Student: What is the target, and where does the binder sit?

Tutor: It is a zinc resistance-associated protein from Spiribacter sp., possibly just one domain. The site is mostly helical, mixing hydrophobic side chains with glutamines and arginines.

Student: The target sequence is: MMLKFRRSSLARAIALSAIVLLGWAGAAGAQEGADDLQATQQALQSLQQSLSSIREQTMAANPELKQREASLQDAMMSRMRDEGVLPRKRIRQLQDMAQEMRSGEVPAEEQAAMMQEYQALRQELLDARRVAMQDEGIQSAQIKLQEDMVSAMTEQNADVPEMIERFEAMREKLSTMSRSRGNTGMGAE

The starting 63-residue minibinder is: MSLEELIEKAKIYISFFKGGPFSRPEASEELFDLLYKAYMEYVKEGKNTEEIQELLFALAKPD

Here is the predicted structure of the unmutated complex.
């Protein structure tokens, strides 16, 4: 009904952050400064794994959501091809280049040029994706799918909104810890 | 920021945010661009690039 879509404004705010982890209260028992950082990272990882599992279960239980996700991906790929980029081919090229660079067989005088080519191919892929994401139909479908996915996940596990809120709080805490360490160690300027 | 701070920030992002529900493609792009610049300086100076290189590959993977 129409009222359900209006009430999904709350789910839309959650969907912009999208999907979080579960159940770390016991994992955060060690408390010293360095241990607090490690405990926060560990809790975030556990949360992310749990929400990923809930998302997978939700898609398995809701084949229409899985189909909409596949259709959205197909639409994205088609729009990228309209920009002259074959996404699967570019991804394979980047993977092959990375493997070659890892091999240790690239001469030292060629390392910079090869990484420069890697970045150029990567940028081409990102630019095509950015153009595809400007399509209003794709944008609307992505927002709607996010909202419906979070709603379905919440029906499967009522704790999902709280878990998203906790993830955001811990993410902010971790970001602040990293920024504070950076400020005390900053010297280049 | 220092390179050490940048490397740590990239490791945190890759470990805990990339590919997950709070992935932010813009953050991945920004981290990549900064590390790419450091990579090029290290190659120019003849320094070991393995750590920076692996971070660049991880950041470039699709979410």
């Amino acid at each position: 009904m129409m009222l359900k879509f209006r009430r999904s404004s709350l789910a839309r705010a959650i969907a912009l952050s999208a999907i979080v982890l579960l159940g770390w209260a016991g994992a955060a028992g060690a408390q010293e400064g360095a241990d607090d950082l490690q405990a926060t990272q560990q809790a975030l990882q556990s949360l992310q794994q749990s929400l990923s599992s809930i998302r997978e279960q939700t898609m398995a239980a809701n084949p229409e959501l899985k189909q909409r996700e596949a259709s959205l991906q197909d639409a994205m790929m088609s729009r990228m091809r309209d920009e002259g980029v074959l996404p699967r081919k570019r991804i394979r090229q980047l993977q092959d280049m990375a493997q070659e660079m890892r091999s240790g067989e690239v001469p030292a005088e060629e390392q910079a040029a090869m990484m420069q080519e890697y970045q150029a191919l990567r940028q081409e892929l990102l630019d095509a994706r950015r153009v595809a994401m400007q399509d209003e139909g794709i944008q609307s479908a992505q927002i709607k799918l996010q909202e419906d996915m979070v709603s379905a996940m919440t029906e499967q596990n009522a704790d999902v909104p709280e878990m998203i809120e906790r993830f955001e709080a811990m993410r902010e805490k971790l970001s602040t810890m990293s920024r504070s360490r950076g400020n005390t160690g900053m010297g280049a300027e | 920021m220092s390179l050490e701070e940048l490397i740590e920030k990239a490791k945190i992002y890759i470990s805990f945010f990339k590919g997950g529900p709070f992935s932010r493609p813009e953050a991945s792009e920004e981290l990549f661009d900064l590390l790419y610049k450091a990579y090029m300086e290290y190659v120019k100076e003849g320094k070991n690039t393995e750590e920076i290189q692996e971070l660049l590959f991880a950041l470039a993977k699709p979410d």

How should I read the results?

Tutor: Every structure and binding outcome here is computed, not measured. Replacements are always in the binder, and the parent sequence is the best design so far.

Student: Binder S15 in helix 1 grazes target Q48, while loop residue K61 has no steady contact. What is S15K+K61E likely to do to binding?

Tutor: Likely enhance it, so this becomes the parent sequence. The pose shifts, K15 grazes target Q45 and E61 makes no steady contact, which leaves the gain unexplained.

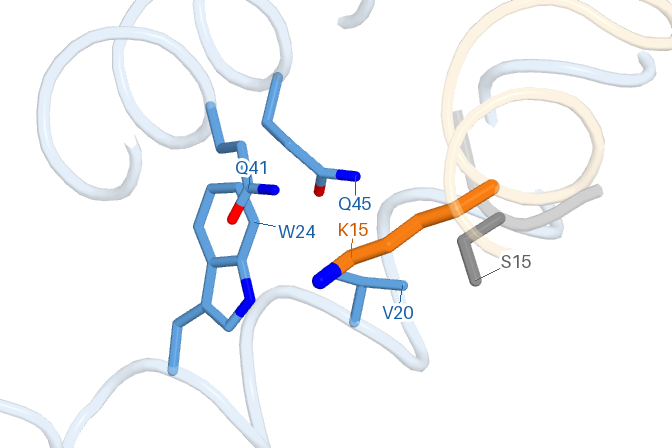
S15K near target Q41 and Q45, with the old side chain gray, the new one orange and target residues blue. Only one of the repeated predictions is pictured each time, with dashes for its possible hydrogen bonds; some don't hold up in repeat predictions, and the text doesn't count them.

Student: Next is F22L+L56M+A58T. Loop residue F22 lies against target I164, F167 and E168; in helix 3, L56 meets target M115 and A58 is free. True or false: variant and parent bind about equally?

Tutor: False; the variant is predicted to bind better and is carried forward. L22 keeps F167 and adds a backbone hydrogen bond to target R171, M56 keeps M115, and T58 brushes target R102. In the shifted pose, binder E61 forms a salt bridge with R102. These polar links may help, though no replacement can be credited alone.

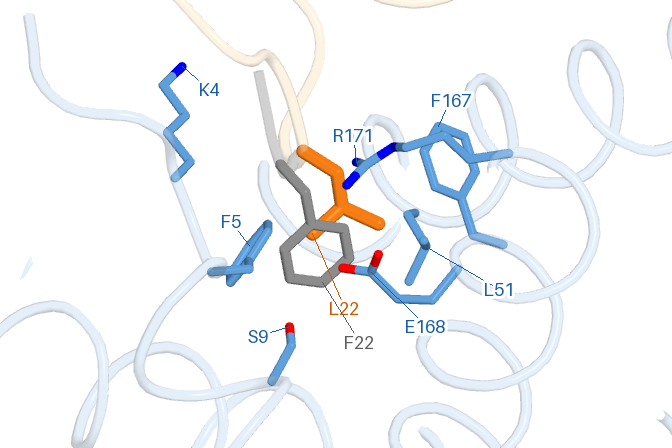
F22L beside target F167, E168 and R171.

Student: Binder E5 in helix 1 rests on target G182, E26 in helix 2 has no steady partner, and M56 meets target M115. Does E5D+E26F+M56F gain or lose affinity?

Tutor: It loses predicted affinity. D5 keeps G182, F26 finds no partner and F56 adds target Y118. However, binder F32 loses Y118 and binder F17 loses target F167, so the bulkier ring may displace useful packing.

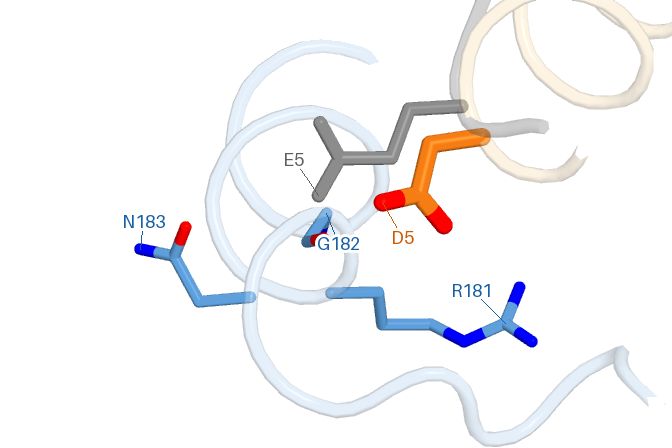
E5D beside target R181, G182 and N183.

Student: L22 contacts target F167 and R171, and F32 in helix 2 lies along target Y118, Q119 and R122. What should L22N+F32M do?

Tutor: Likely nothing, and the parent stays. N22 loses F167 but keeps the R171 bond, which needs only its backbone. M32 loses Y118. New backbone hydrogen bonds elsewhere may offset those losses.

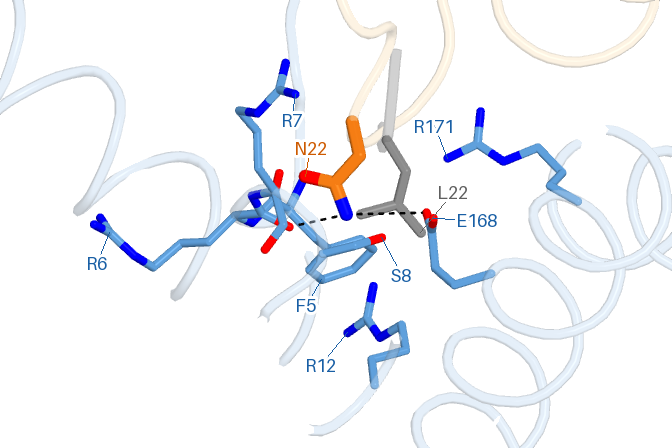
L22N near target E168 and R171, with the old binder laid onto the new pose.

Student: E5 touches target G182, and P25 in helix 2 has no steady contact. Is it true that E5Y+P25M binds about as well as the parent?

Tutor: No, the model has it binding worse. Y5 only skims the target, while M25 reaches target L94, R122, L125 and L126. The pose moves and binder F17 leaves target F167 and R171, perhaps costing more than the new packing returns.

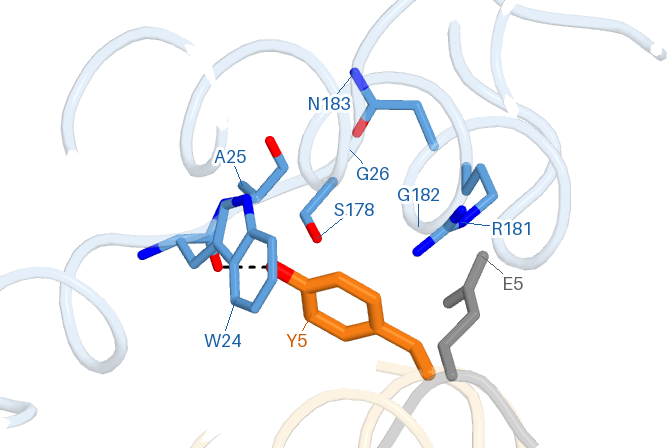
E5Y near target G26, S178 and G182.

Student: F16 in helix 1 covers target Q41, L44 and Q45. D33 in helix 2 hydrogen-bonds to target Q119 and pairs with R122. Explain whether F16W+D33E gains or loses affinity.

Tutor: The predicted loss is large. W16 misses L44, and E33 loses both polar links, merely grazing target Q119 and Q123. Both replacements keep their chemical class but grow, suggesting that size matters at one or both positions.

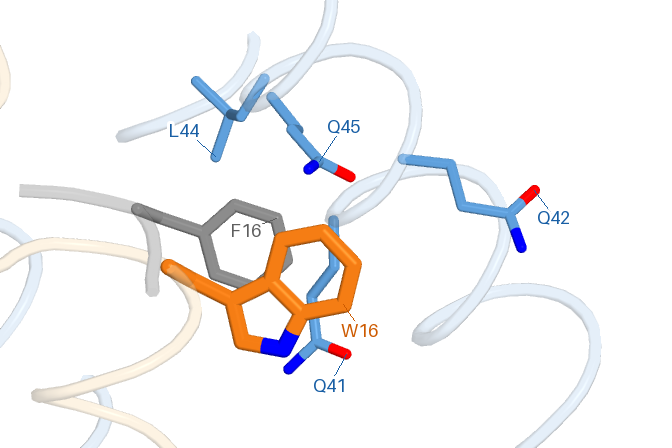
F16W beside target Q41, L44 and Q45.

Student: Y36 in helix 2 sits against target M115, Q116 and Q119, whereas E26 is free. What is E26I+Y36F likely to do?

Tutor: Likely nothing, so it isn't kept. I26 stays free and F36 holds the same partners, implying that the hydroxyl is dispensable.

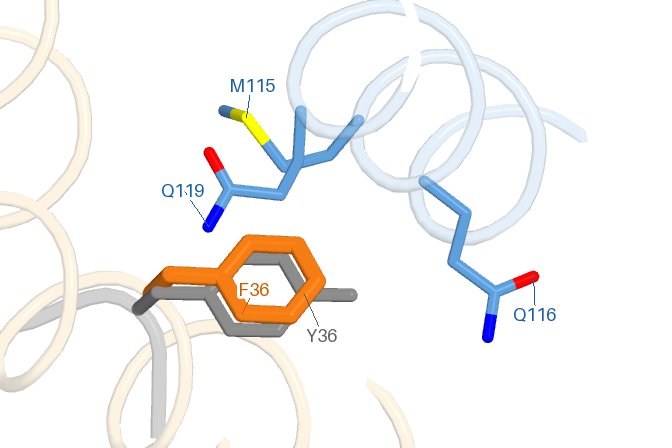
Y36F against target M115, Q116 and Q119.

Student: Loop residue R24 leans on target R171 despite their like charges, and F32 contacts target Y118, Q119 and R122. My claim: R24K+F32N binds about like the parent.

Tutor: False; binding is predicted to be worse. K24 keeps the repulsion without the packing. N32 hydrogen-bonds to Q119 and touches R122 but loses Y118. A small amide probably substitutes poorly for a broad nonpolar surface.

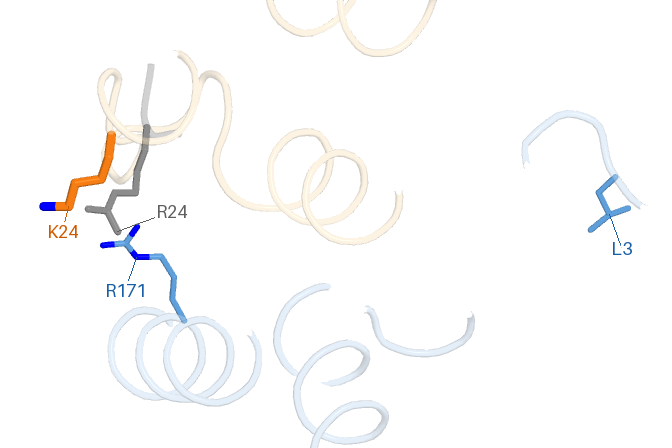
R24K near target L3 and R171.

Student: Consider F16L+Q53M+F57L. F16 covers target Q41, L44 and Q45. In helix 3, Q53 touches target M101 and hydrogen-bonds to its backbone, and F57 sits among target A98, M101, R102, M115 and Y118. Is affinity gained or lost?

Tutor: It is gained in the prediction, making this the parent sequence. Both leucines keep the rings' partners. M53 gives up the hydrogen bond but spreads over target M101, Q111 and M115. Aliphatic chains may fit these surfaces more comfortably, though their contributions can't be separated.

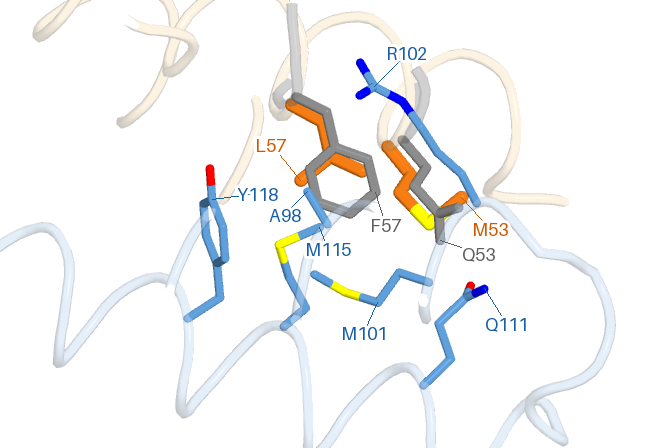
F57L and Q53M among target A98, M101, R102, Q111, M115 and Y118.

Student: Binder Y36, Y39 and M56 all touch target M115. Y36 also meets target Q116 and Q119, while Y39 meets A112 and hydrogen-bonds to Q111. What would Y36T+Y39D+M56F do?

Tutor: Likely diminish binding greatly. No reliable complex emerges, so new contacts are unknown. Removing both rings plausibly strips the hydrophobic cover from M115.

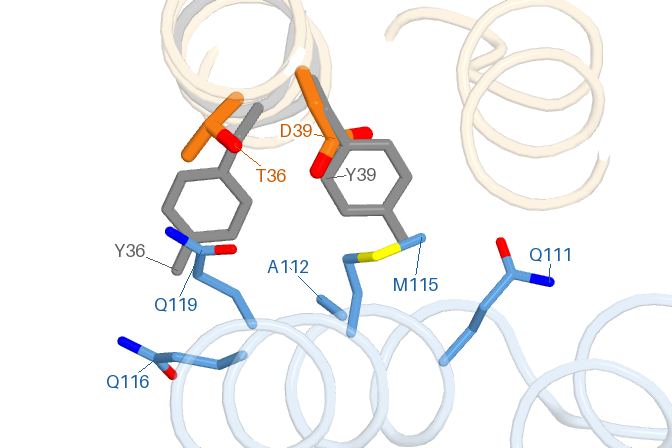
Y39D and Y36T near target Q111, M115 and Q119, with the variant laid onto the parent's pose.

Student: L16 lies on target Q41, L44 and Q45, F32 lies on target Y118, Q119 and R122, and L34 in helix 2 has no steady target contact. True or false: L16M+F32Y+L34N binds about like the parent?

Tutor: False; it is expected to bind far worse. M16 and Y32 keep those partners, and Y32 adds a hydrogen bond to Q119. The contacts don't explain the drop; a polar N34 might unsettle the binder's own fold.

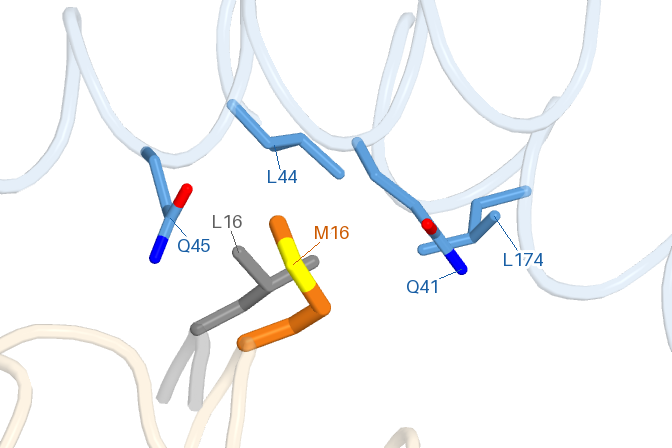
L16M beside target Q41, L44 and Q45.

Student: D33 pairs with target R122, T49 in helix 3 grazes target Q111, and M53 spans target M101, Q111 and M115. Does D33I+T49I+M53D gain or lose affinity?

Tutor: It loses heavily in the prediction, with no dependable pose. Isoleucine cannot form the salt bridge, and a short carboxylate suits two methionines poorly; either could contribute.

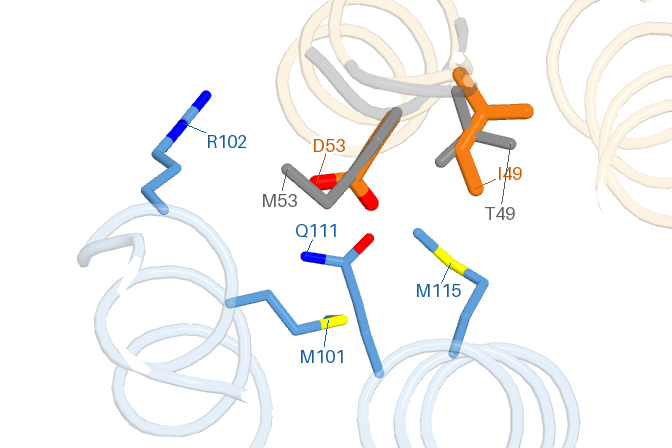
M53D and T49I near target M101, Q111 and M115, with the variant laid onto the parent's pose.

Student: E5 rests on target G182, E8 in helix 1 is free, and M53 spans target M101, Q111 and M115. What might E5N+E8D+M53K do?

Tutor: Likely nothing, so the parent stands. N5 grazes G182 and D8 stays free. K53 touches both methionines and hydrogen-bonds to Q111 and the M101 backbone. Its long hydrocarbon stem apparently stands in for methionine.

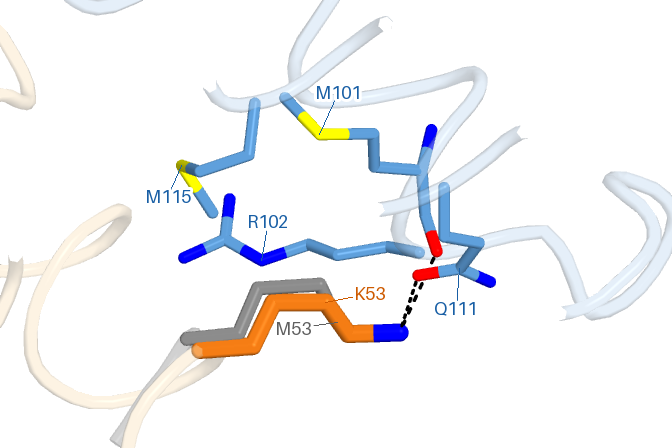
M53K among target M101, Q111 and M115.

Student: Loop residue P21 nestles against target L51 and S52, and E30 in helix 2 has no steady partner. Is P21S+E30I about equal to the parent?

Tutor: No, modelled binding is worse. I30 brushes the target's L22, and S21 hydrogen-bonds to S52 but loses L51. The binder's L22 also loses its bond to target R171, so proline may be holding the loop in shape.

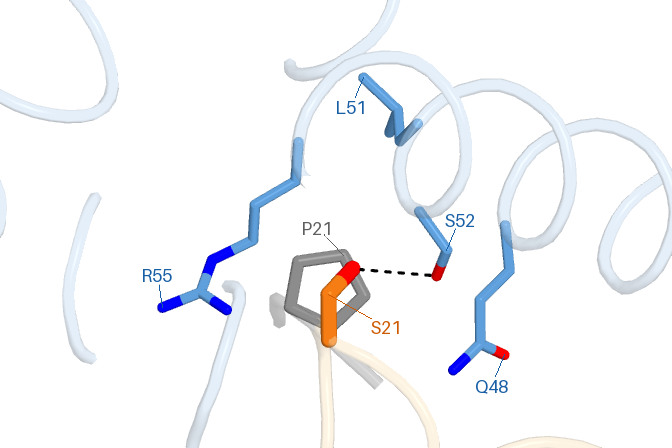
P21S beside target Q48, L51, S52 and R55.

Student: E5 touches target G182, L31 in helix 2 has no steady target contact, and F32 meets target Y118, Q119 and R122. Explain how affinity changes with E5L+L31N+F32M.

Tutor: It is predicted to fall. L5 grazes target R181, N31 stays off the target, M32 loses Y118, and binder D33 loses its salt bridge. Since F32M was tolerated alongside L22N, the other replacements may matter, perhaps N31 through the fold.

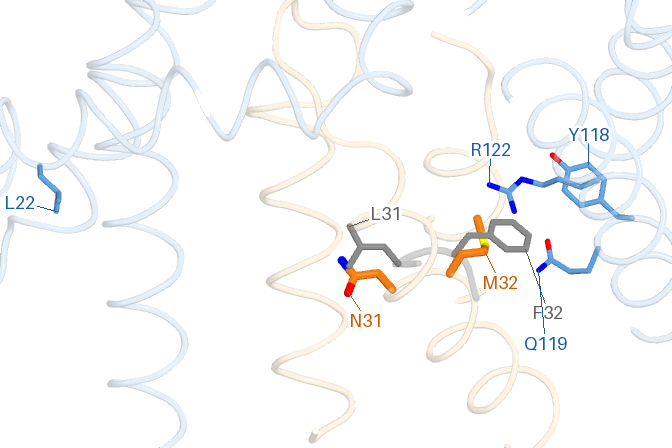
F32M and L31N near target Y118, Q119 and R122.

Student: E5 touches target G182, E54 in helix 3 pairs with target R102, and L57 sits among target A98, M101, R102, M115 and Y118. What is E5I+E54G+L57N likely to do?

Tutor: Likely diminish binding sharply. I5 skims G182, G54 loses the salt bridge and N57 retains only R102. A hydrophobic patch is probably left unfilled, and glycine may also loosen the helix.

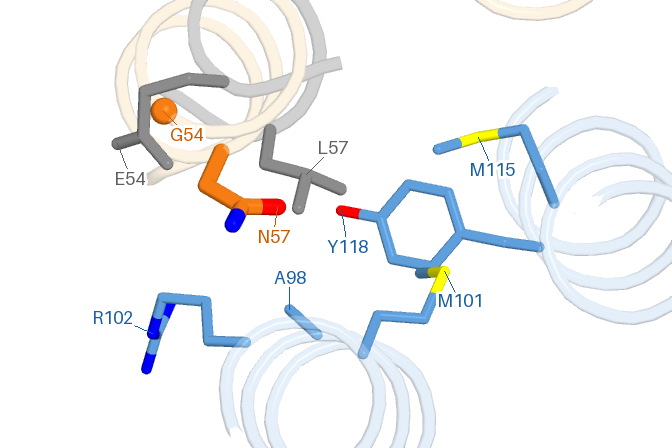
L57N and E54G near target A98, M101, R102, M115 and Y118.

Student: Which design comes out best overall?

Tutor: The one combining S15K+K61E, F22L+L56M+A58T and F16L+Q53M+F57L. It has a confident modelled interface and is predicted to bind far better than the start.

Its sequence is: MSLEELIEKAKIYIKLFKGGPLSRPEASEELFDLLYKAYMEYVKEGKNTEEIMELMLTLAEPD

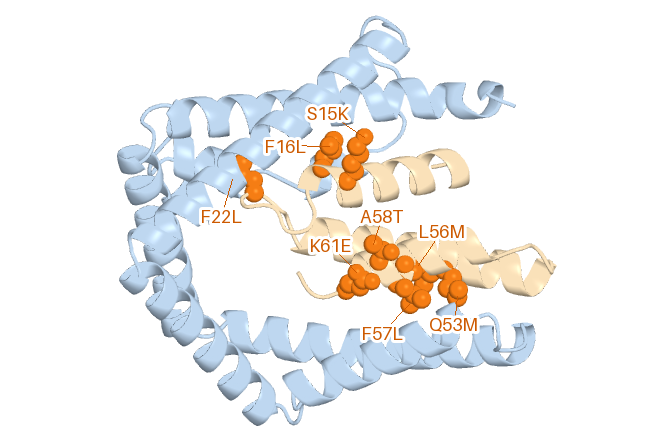
The final complex, with the target pale blue, the binder pale orange and side chains that differ from the start as orange spheres.

Student: So what does this target want from a binder?

Tutor: The predictions favor hydrophobic cover around target M101, M115 and Y118: leucine at binder 57, methionine at 56, rings at 32, 36 and 39, and a long chain such as methionine or lysine at 53. Binder D33, E54 and E61 supply negative charge opposite target R122 and R102. On the other face, they favor binder L16 against target L44, F17 and L22 against target F167, and P21 against target L51.

They disfavor short polar side chains in the hydrophobic patch, extra bulk at 16, 33 or 56, and asparagine at 31 or 34. Because replacements came in groups, each of these preferences remains an inference.